# Mutating a nanobody against Entamoeba Enhancer of yellow 2

The target is the Enhancer of yellow 2 transcription factor from Entamoeba, or possibly one domain of it. Its binding site is mostly helical and mixes hydrophobic side chains with polar and acidic ones.

Target sequence: MTTNLETNQVEYFVQNPASEAIVMKSYTKLSECGWRQYMIGKIGEDLRTLTESGVHPERLTEQKLEEIVQKHLDDFPPEIMNELMSDIIGFYEKA

Starting nanobody: EVQLVESGGGTVQPGGSLRLSCEVSGTGFLIFGMGWDRQAPGKQRELVATITNGGITNYADSVKGRFAISRDKDKNTVYLEMNNLKPEDTAVYYCDVLSYSLRSGVDFLSWGQGTQVTVSS

Predicted complex (target, then binder):
């Protein structure tokens, strides 16, 4: 048994102005704590390593790029994660 | 896409223990963290416990010291150990995944169908 947000509920969240405010608050906090620059640096290191091994960045598949980014999400700030999760739960409670 | 299957719910006496499990699968998403929320009859959903990909945990005040969230080393499964259960813990428990869709470019939260936990004497 699997249940995810159905397609129209995902479209409802992404099209709603309140969801933009939720995401922008998290973005602002991620920028202020240095997370964005941290991620840019870590991804850059991995891309340089691939280039040195002969892999051209323009030839990366979406799956490979996802793997690169995903492994660095271990350090995602827990307070920001909790706030975002709580905000989204609250968004769907009101719907 | 992200798919979740919760299990491990049931009926226990006050003071009892349960272990919830959630298998997480899918592609096309970046996963930022996982957690459990719950909804008791007639009440709002409440985030109960969260865990980052790096293993850092957080808990609602109402469950601190009694519940423990953990994950499998390969990030495929998240668990909630619930100890010293109380009647107020009676709820449907949902496994949550905070993710970013590579196609739509937005963050969203996914949850499963839920698993019932009932604490009664």
């Amino acid at each position: 048994m699997t249940t995810n947000l159905e397609t129209n509920q995902v479209e409802y969240f992404v099209q709603n102005p309140a969801s933009e405010a939720i995401v922008m608050k998290s973005y602002t906090k991620l920028s202020e704590c240095g997370w964005r620059q941290y991620m840019i640096g870590k991804i850059g290191e991995d891309l340089r390593t691939l280039t040195e091994s002969g892999v051209h960045p323009e030839r990366l598949t979406e799956q490979k790029l996802e793997e690169i980014v995903q492994k660095h999400l271990d350090d995602f700030p827990p307070e920001i994660m909790n706030e975002l999760m709580s905000d989204i739960i609250g968004f769907y409670e009101k719907a | 896409e992200v798919q979740l299957v919760e299990s491990g719910g049931g009926t226990v006496q006050p003071g009892g223990s349960l272990r919830l499990s959630c298998e997480v699968s899918g592609t096309g998403f970046l996963i930022f963290g996982m957690g459990w929320d719950r909804q008791a009859p007639g009440k709002q959903r409440e985030l109960v416990a969260t865990i980052t990909n790096g293993g850092i945990t957080n808990y609602a005040d109402s469950v601190k010291g009694r519940f423990a969230i953990s994950r499998d080393k390969d990030k495929n499964t998240v668990y909630l150990e619930m100890n010293n259960l109380k009647p107020e813990d009676t709820a449907v428990y949902y496994c949550d995944v905070l993710s970013y869709s590579l196609r739509s470019g937005v963050d969203f939260l996914s949850w499963g169908q839920g698993t019932q936990v009932t604490v009664s004497s």

Residues are numbered sequentially along each chain, not by an antibody scheme. All structures and changes in binding here come from computation, not experiment. Each variant is built from and compared with the reference, the best design up to that point.

## D107->V

What happens when the binder's CDR3 aspartate becomes valine? Predicted affinity is higher, and the variant becomes the reference.

D107 lies against target L84, whereas V107 meets target V23 and hydrogen-bonds through its backbone to target Q15. Binder F108 also gains target V14. Removing a charge from hydrophobic surroundings probably helps the loop settle.

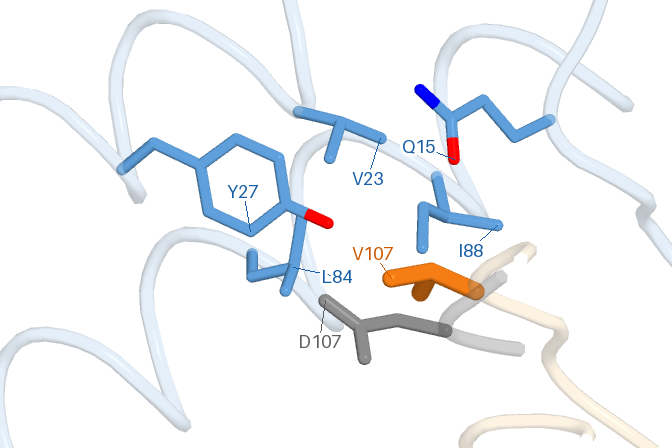
D107->V, with the old side chain gray, the new one orange, and target Q15, V23 and L84 blue. Each close-up shows one of several predicted models, with close polar atoms joined by dashes; a bond that most other predictions lack is treated as absent in the text.

## L98->I

Can isoleucine replace its isomer at this CDR3 position? The variant is predicted to bind worse, so L98 stays.

I98 keeps target L84 and M85 and adds M81, but the pose shifts and binder T50 loses its packing against target N82 and M85. Branching nearer the backbone may fit this helix less well.

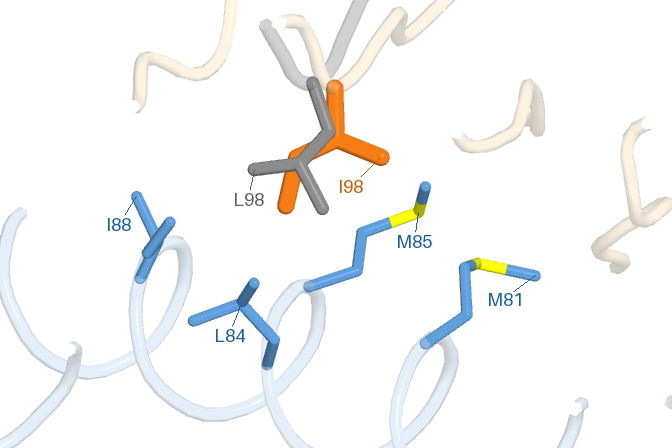
L98->I beside target M81, L84, M85 and I88.

## L109->V

What does shortening this CDR3 leucine do? The modelled interaction gets weaker, and the reference stands.

Valine still reaches target M85, I88 and I89, but the backbone hydrogen bond to target F13 disappears as the binder moves. Leucine's length may let the side chain and backbone engage at once.

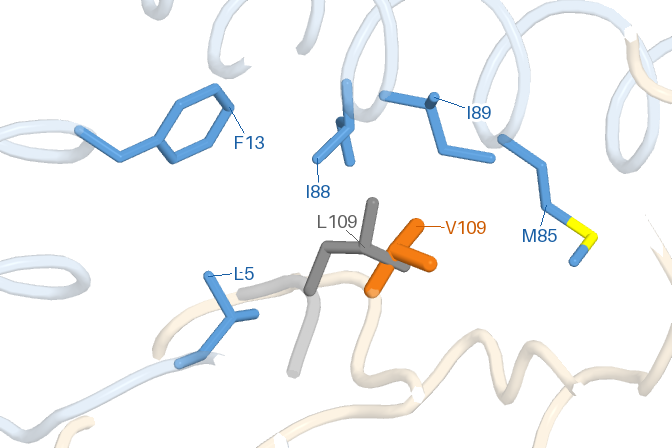
L109->V among target F13, M85, I88 and I89.

## L30->V, G33->D and L109->M

How do two CDR1 mutations fare alongside methionine in CDR3? Predicted affinity is far lower, and none is kept.

The variant cannot be placed reliably, so only the old contacts offer clues. Binder L30 and L109 both rest on target helices, while G33 grazes target M81. An aspartate there could bury a charge, though the three effects cannot be separated.

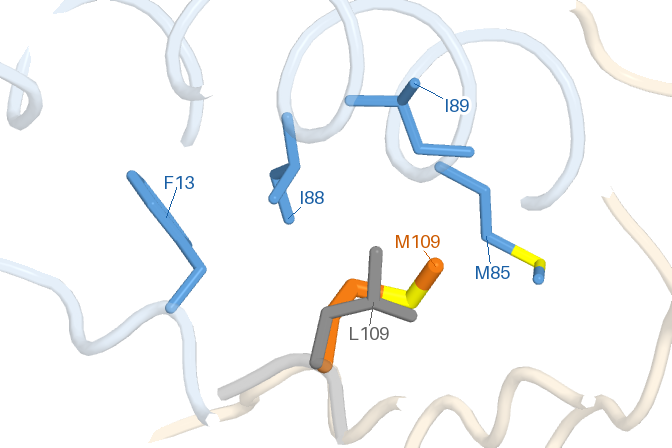
L109->M laid onto the reference pose, near target F13, M85, I88 and I89.

## I31->F

Does an aromatic ring matter at this CDR1 position? Predicted affinity is about the same, and I31 remains.

Either residue bonds to target Q70 through its backbone, which may explain the tolerance. The pose shifts, trading the hydrogen bonds between binder V107 and target Q15 for one between binder R45 and target E93.

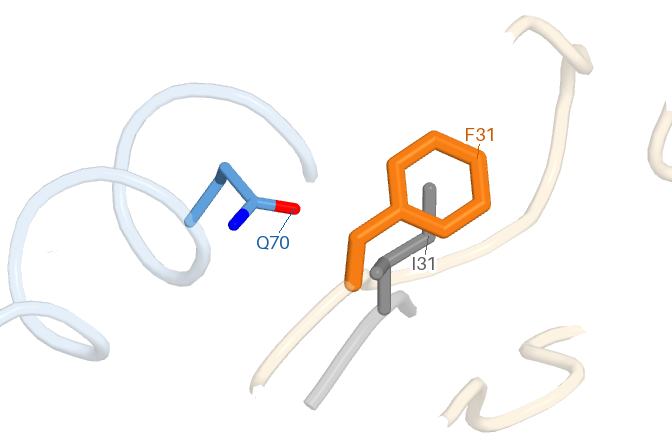
I31->F next to target Q70.

## L98->K, V106->R and L109->N

What if three hydrophobic CDR3 residues turn polar or charged? The variant is predicted to bind far worse and is dropped.

No dependable pose emerges. In the reference, L98 and L109 cover target L84, M85, I88 and I89, and V106 meets target V14. The replacements would probably shed water there without finding polar partners in return.

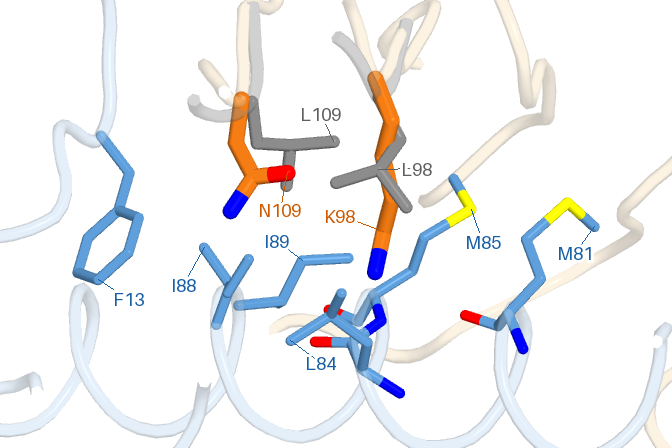
L109->N and L98->K overlaid on the reference pose, with target F13, L84, M85, I88 and I89.

## F32->Y

What follows from adding a hydroxyl to this CDR1 ring? The modelled interaction weakens, so F32 is retained.

Both rings contact target L73 and F76. Farther away, binder V107 loses its bonds to target Q15, and binder F108 leaves target V14. The hydroxyl may be awkward in a nonpolar spot, but the local contacts do not explain the result.

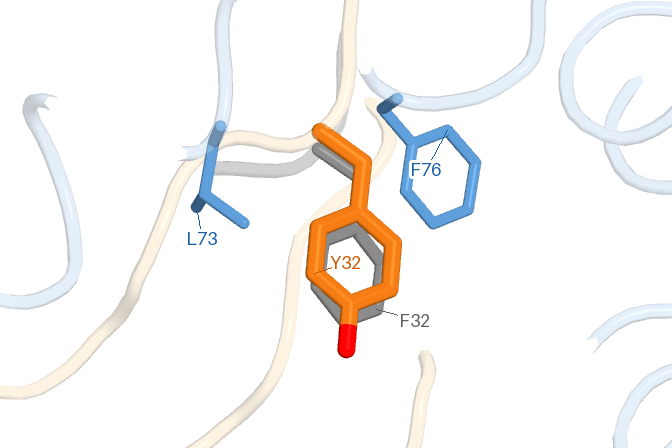
F32->Y against target L73 and F76.

## F32->G

And if the same side chain is removed altogether? Predicted affinity is much lower, leaving the reference unchanged.

Glycine only brushes target L73 and M81, and the contact with target F76 is gone. The binder shifts, and its V106 loses target V14. New hydrogen bonds elsewhere do not compensate, suggesting that the ring serves as a hydrophobic anchor.

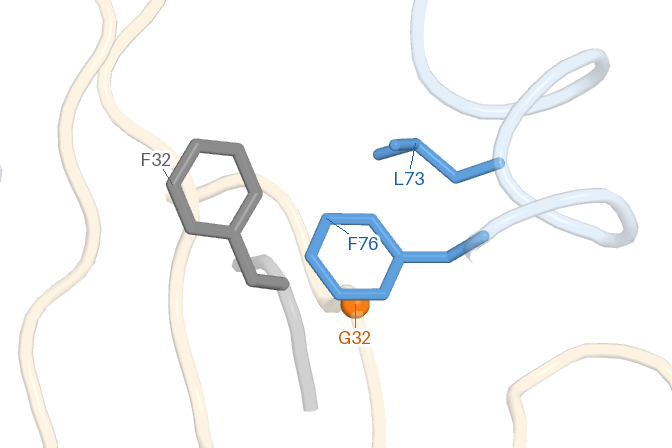
F32->G with target L73 and F76.

## L102->I

How does isoleucine compare with leucine at this point in CDR3? The modelled interaction is essentially unchanged, and L102 stays.

Both lean on target E66, and no other contact changes. Resting against a flexible glutamate probably demands little precision of shape.

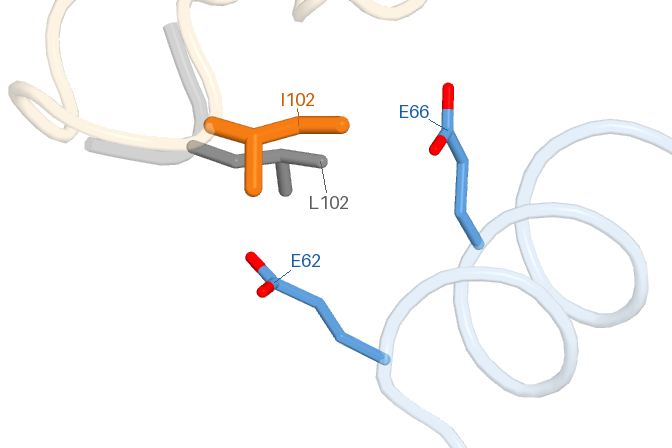
L102->I near target E62 and E66.

## G33->T

What is the effect of giving this CDR1 glycine a side chain? The variant is predicted to bind far worse and is set aside.

G33 sits at the edge of contact with target M81, and threonine leaves no trustworthy pose. There may be no room for a side chain, or the loop may need glycine's backbone freedom. Either reading also fits the earlier variant containing G33->D.

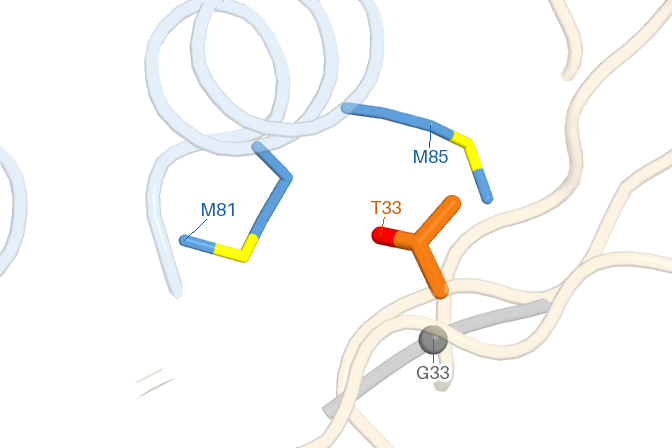
G33->T beside target M81 and M85.

## F29->N and L98->V

What comes of pairing asparagine in CDR1 with valine in CDR3? The modelled interaction gets far weaker, and neither is carried forward.

The new pose is uncertain. Binder F29 has only marginal contact with target Q70 but may support its own loop. Valine at 98 offers less reach toward target L84 and M85 and branches early, like isoleucine. Either mutation could be responsible.

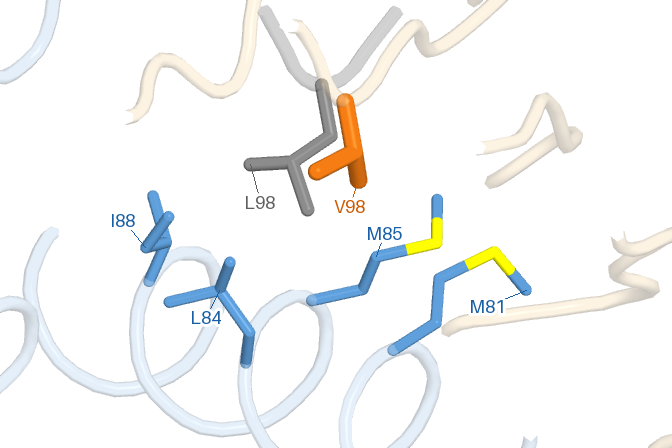
L98->V facing target M81, L84, M85 and I88.

## F32->W, M34->Y and V106->I

How does the binder respond to larger residues in CDR1 and CDR3? It is predicted to bind better, and all three mutations enter the reference.

W32 keeps target L73 and F76 and extends to target Y27, L30 and L84. Y34 only skims target M81 and M85, while I106 retains target V14. As the pose shifts, binder G105 gains a backbone hydrogen bond to target Y27, and binder V107 loses its backbone pairing with target Q15.

Tryptophan's broad ring plausibly fills a hydrophobic hollow in a way tyrosine's hydroxyl cannot, but no variant isolates its contribution.

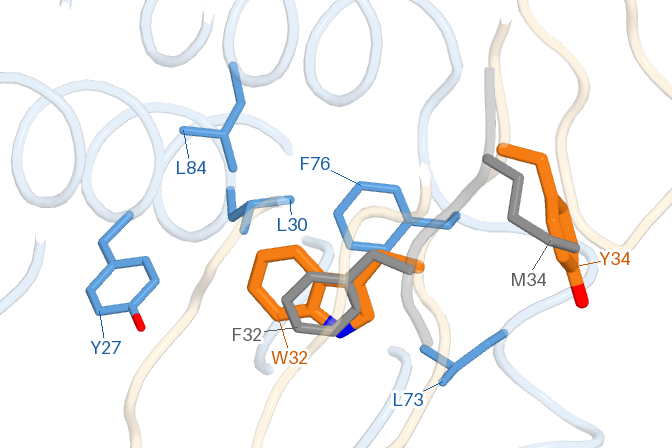
F32->W and M34->Y with target Y27, L30, L73, F76 and L84.

## Y100->R, L102->M and L109->V

Where do these three CDR3 mutations lead? Predicted affinity is far lower, so the reference holds.

The variant has no reliable placement. Beforehand, Y100 lightly touches target Y27, L102 meets target E66, and L109 covers target M85, I88 and I89. L109->V is unfavorable alone in an earlier reference, and exchanging a ring for a charge at 100 may add to the cost.

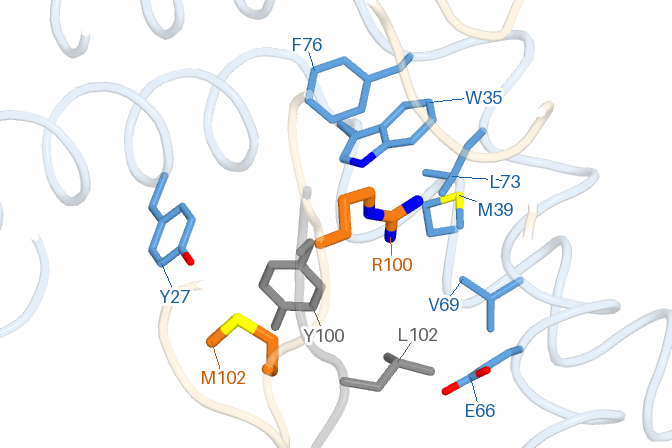
L102->M and Y100->R laid onto the reference pose, near target Y27, W35, E66 and V69.

## L30->M and Y100->D

What about methionine in CDR1 with aspartate in CDR3? This pair is predicted to bind much worse and is discarded.

Binder L30 normally spans target E66, V69, Q70 and L73, but the new contacts cannot be assigned with confidence. Both variants that put a charge at 100 fare badly, so Y100 may matter more than its faint contact with target Y27 suggests. Neither tests it alone.

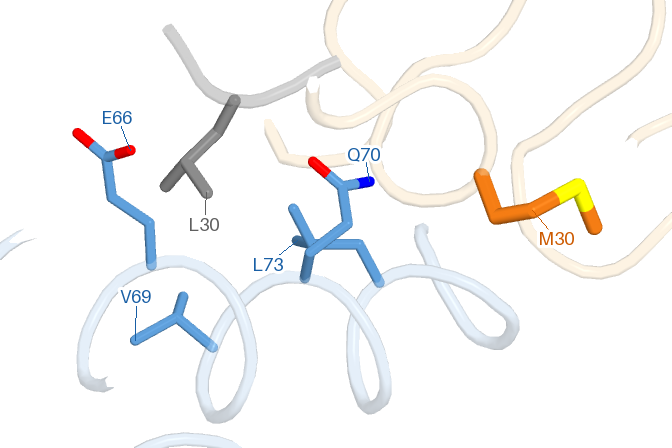
L30->M superimposed on the reference pose, beside target E66, V69, Q70 and L73.

## W32->L, T52->L and G54->R

What results from a smaller CDR1 residue and two larger CDR2 residues? The modelled interaction becomes far weaker, and the reference is kept.

No credible pose is found. The mutations disturb W32's hydrophobic cluster, T52's seat on target P78 and M81, and the glycine whose backbone pairs with target D74. Leucine may underfill the first site while the bulkier residues crowd the others.

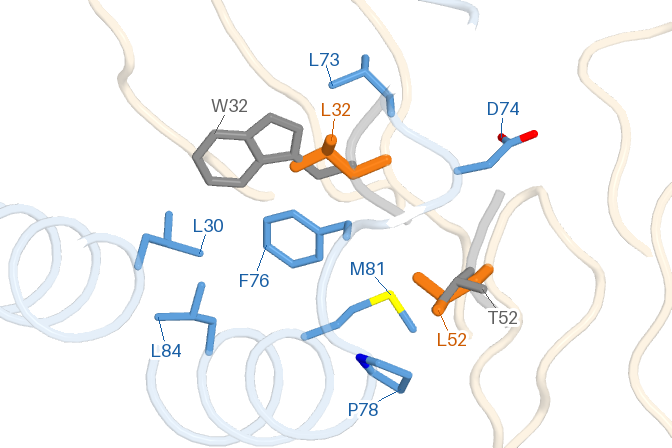
W32->L and T52->L among target L73, F76, P78, M81 and L84.

## I56->K and S110->K

What do lysines in CDR2 and CDR3 do together? Predicted affinity is higher, making this variant the reference.

K56 mostly gives up isoleucine's contact with target P78. K110 reaches target E6 and V10, where serine has no steady partner, and binder Q44 gains target E93. Lysine's long carbon chain may suit V10 while its charge complements E6, although no salt bridge to E6 is seen. The gain belongs to the pair.

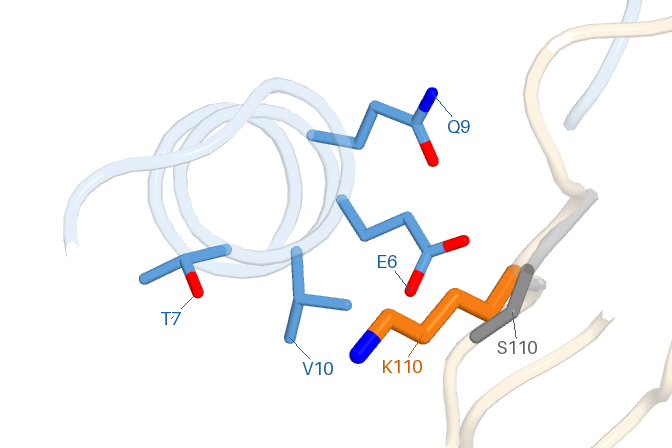
S110->K near target E6, T7, Q9 and V10.

## L30->M, N58->R and K110->L

How does one mutation in each CDR play out? The variant is predicted to bind worse, and none is adopted.

R58 keeps target N82, adds P78 and forms a salt bridge with E79. However, M30 loses target Q70 and L73, L110 loses target V10, and binder W32 loses target L30. These packing losses appear to outweigh the new charge pair.

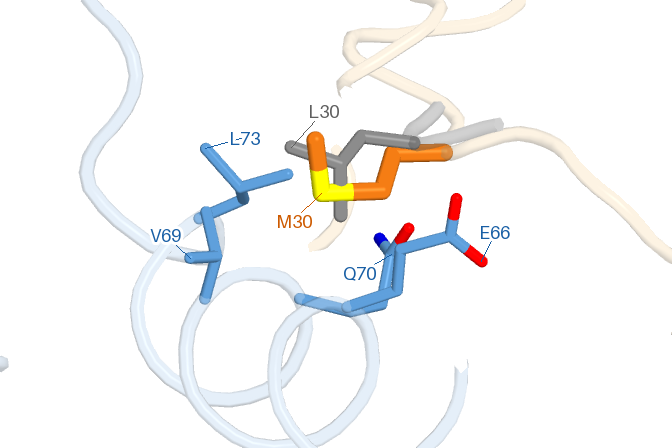
L30->M alongside target E66, V69, Q70 and L73.

## The resulting design

The best design overall carries F32->W, M34->Y, I56->K, V106->I, D107->V and S110->K. It is predicted to bind far better than the starting nanobody, with a confidently modelled interface.

Final sequence: EVQLVESGGGTVQPGGSLRLSCEVSGTGFLIWGYGWDRQAPGKQRELVATITNGGKTNYADSVKGRFAISRDKDKNTVYLEMNNLKPEDTAVYYCDVLSYSLRSGIVFLKWGQGTQVTVSS

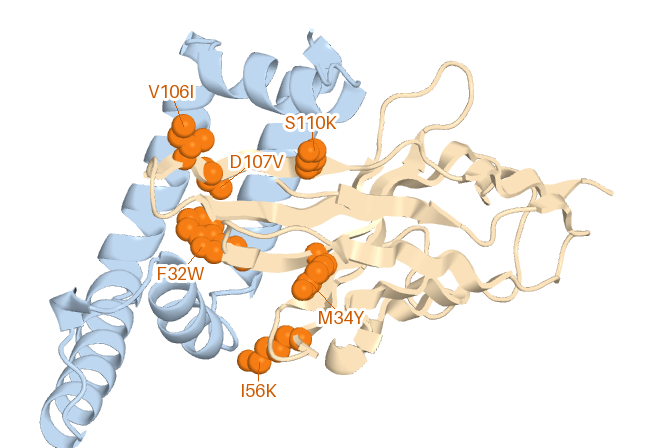
The whole final complex, with the target pale blue, the binder pale orange and the side chains that differ from the start as orange spheres.

## What this target wants from a binder

The predictions favor a closely fitted hydrophobic core. Binder position 32 does best with a large, mostly nonpolar ring against target L73 and F76, and the best design has tryptophan there. Leucines at 98 and 109 suit the target helix from M81 to I89. Valine is preferred to aspartate at 107, near target V23. Less directly, the results support leucine at binder position 30 and an aliphatic residue at 106.

Around that core, the modelled interface uses backbone hydrogen bonds from binder I31, G54 and G105 to target Q70, D74 and Y27, respectively. Basic residues meet acidic ones: binder K73 and R103 form salt bridges with target D74 and E62, and binder K110 lies against target E6. Positions 31 and 102 each tolerate the hydrophobic swap tested alone.

The predictions argue against adding a side chain at G33, removing or hydroxylating the ring at 32, and putting beta-branched residues at 98 or 109. Polar replacements for those leucines and charges at 100 also look unfavorable, though that evidence comes only from combined mutations.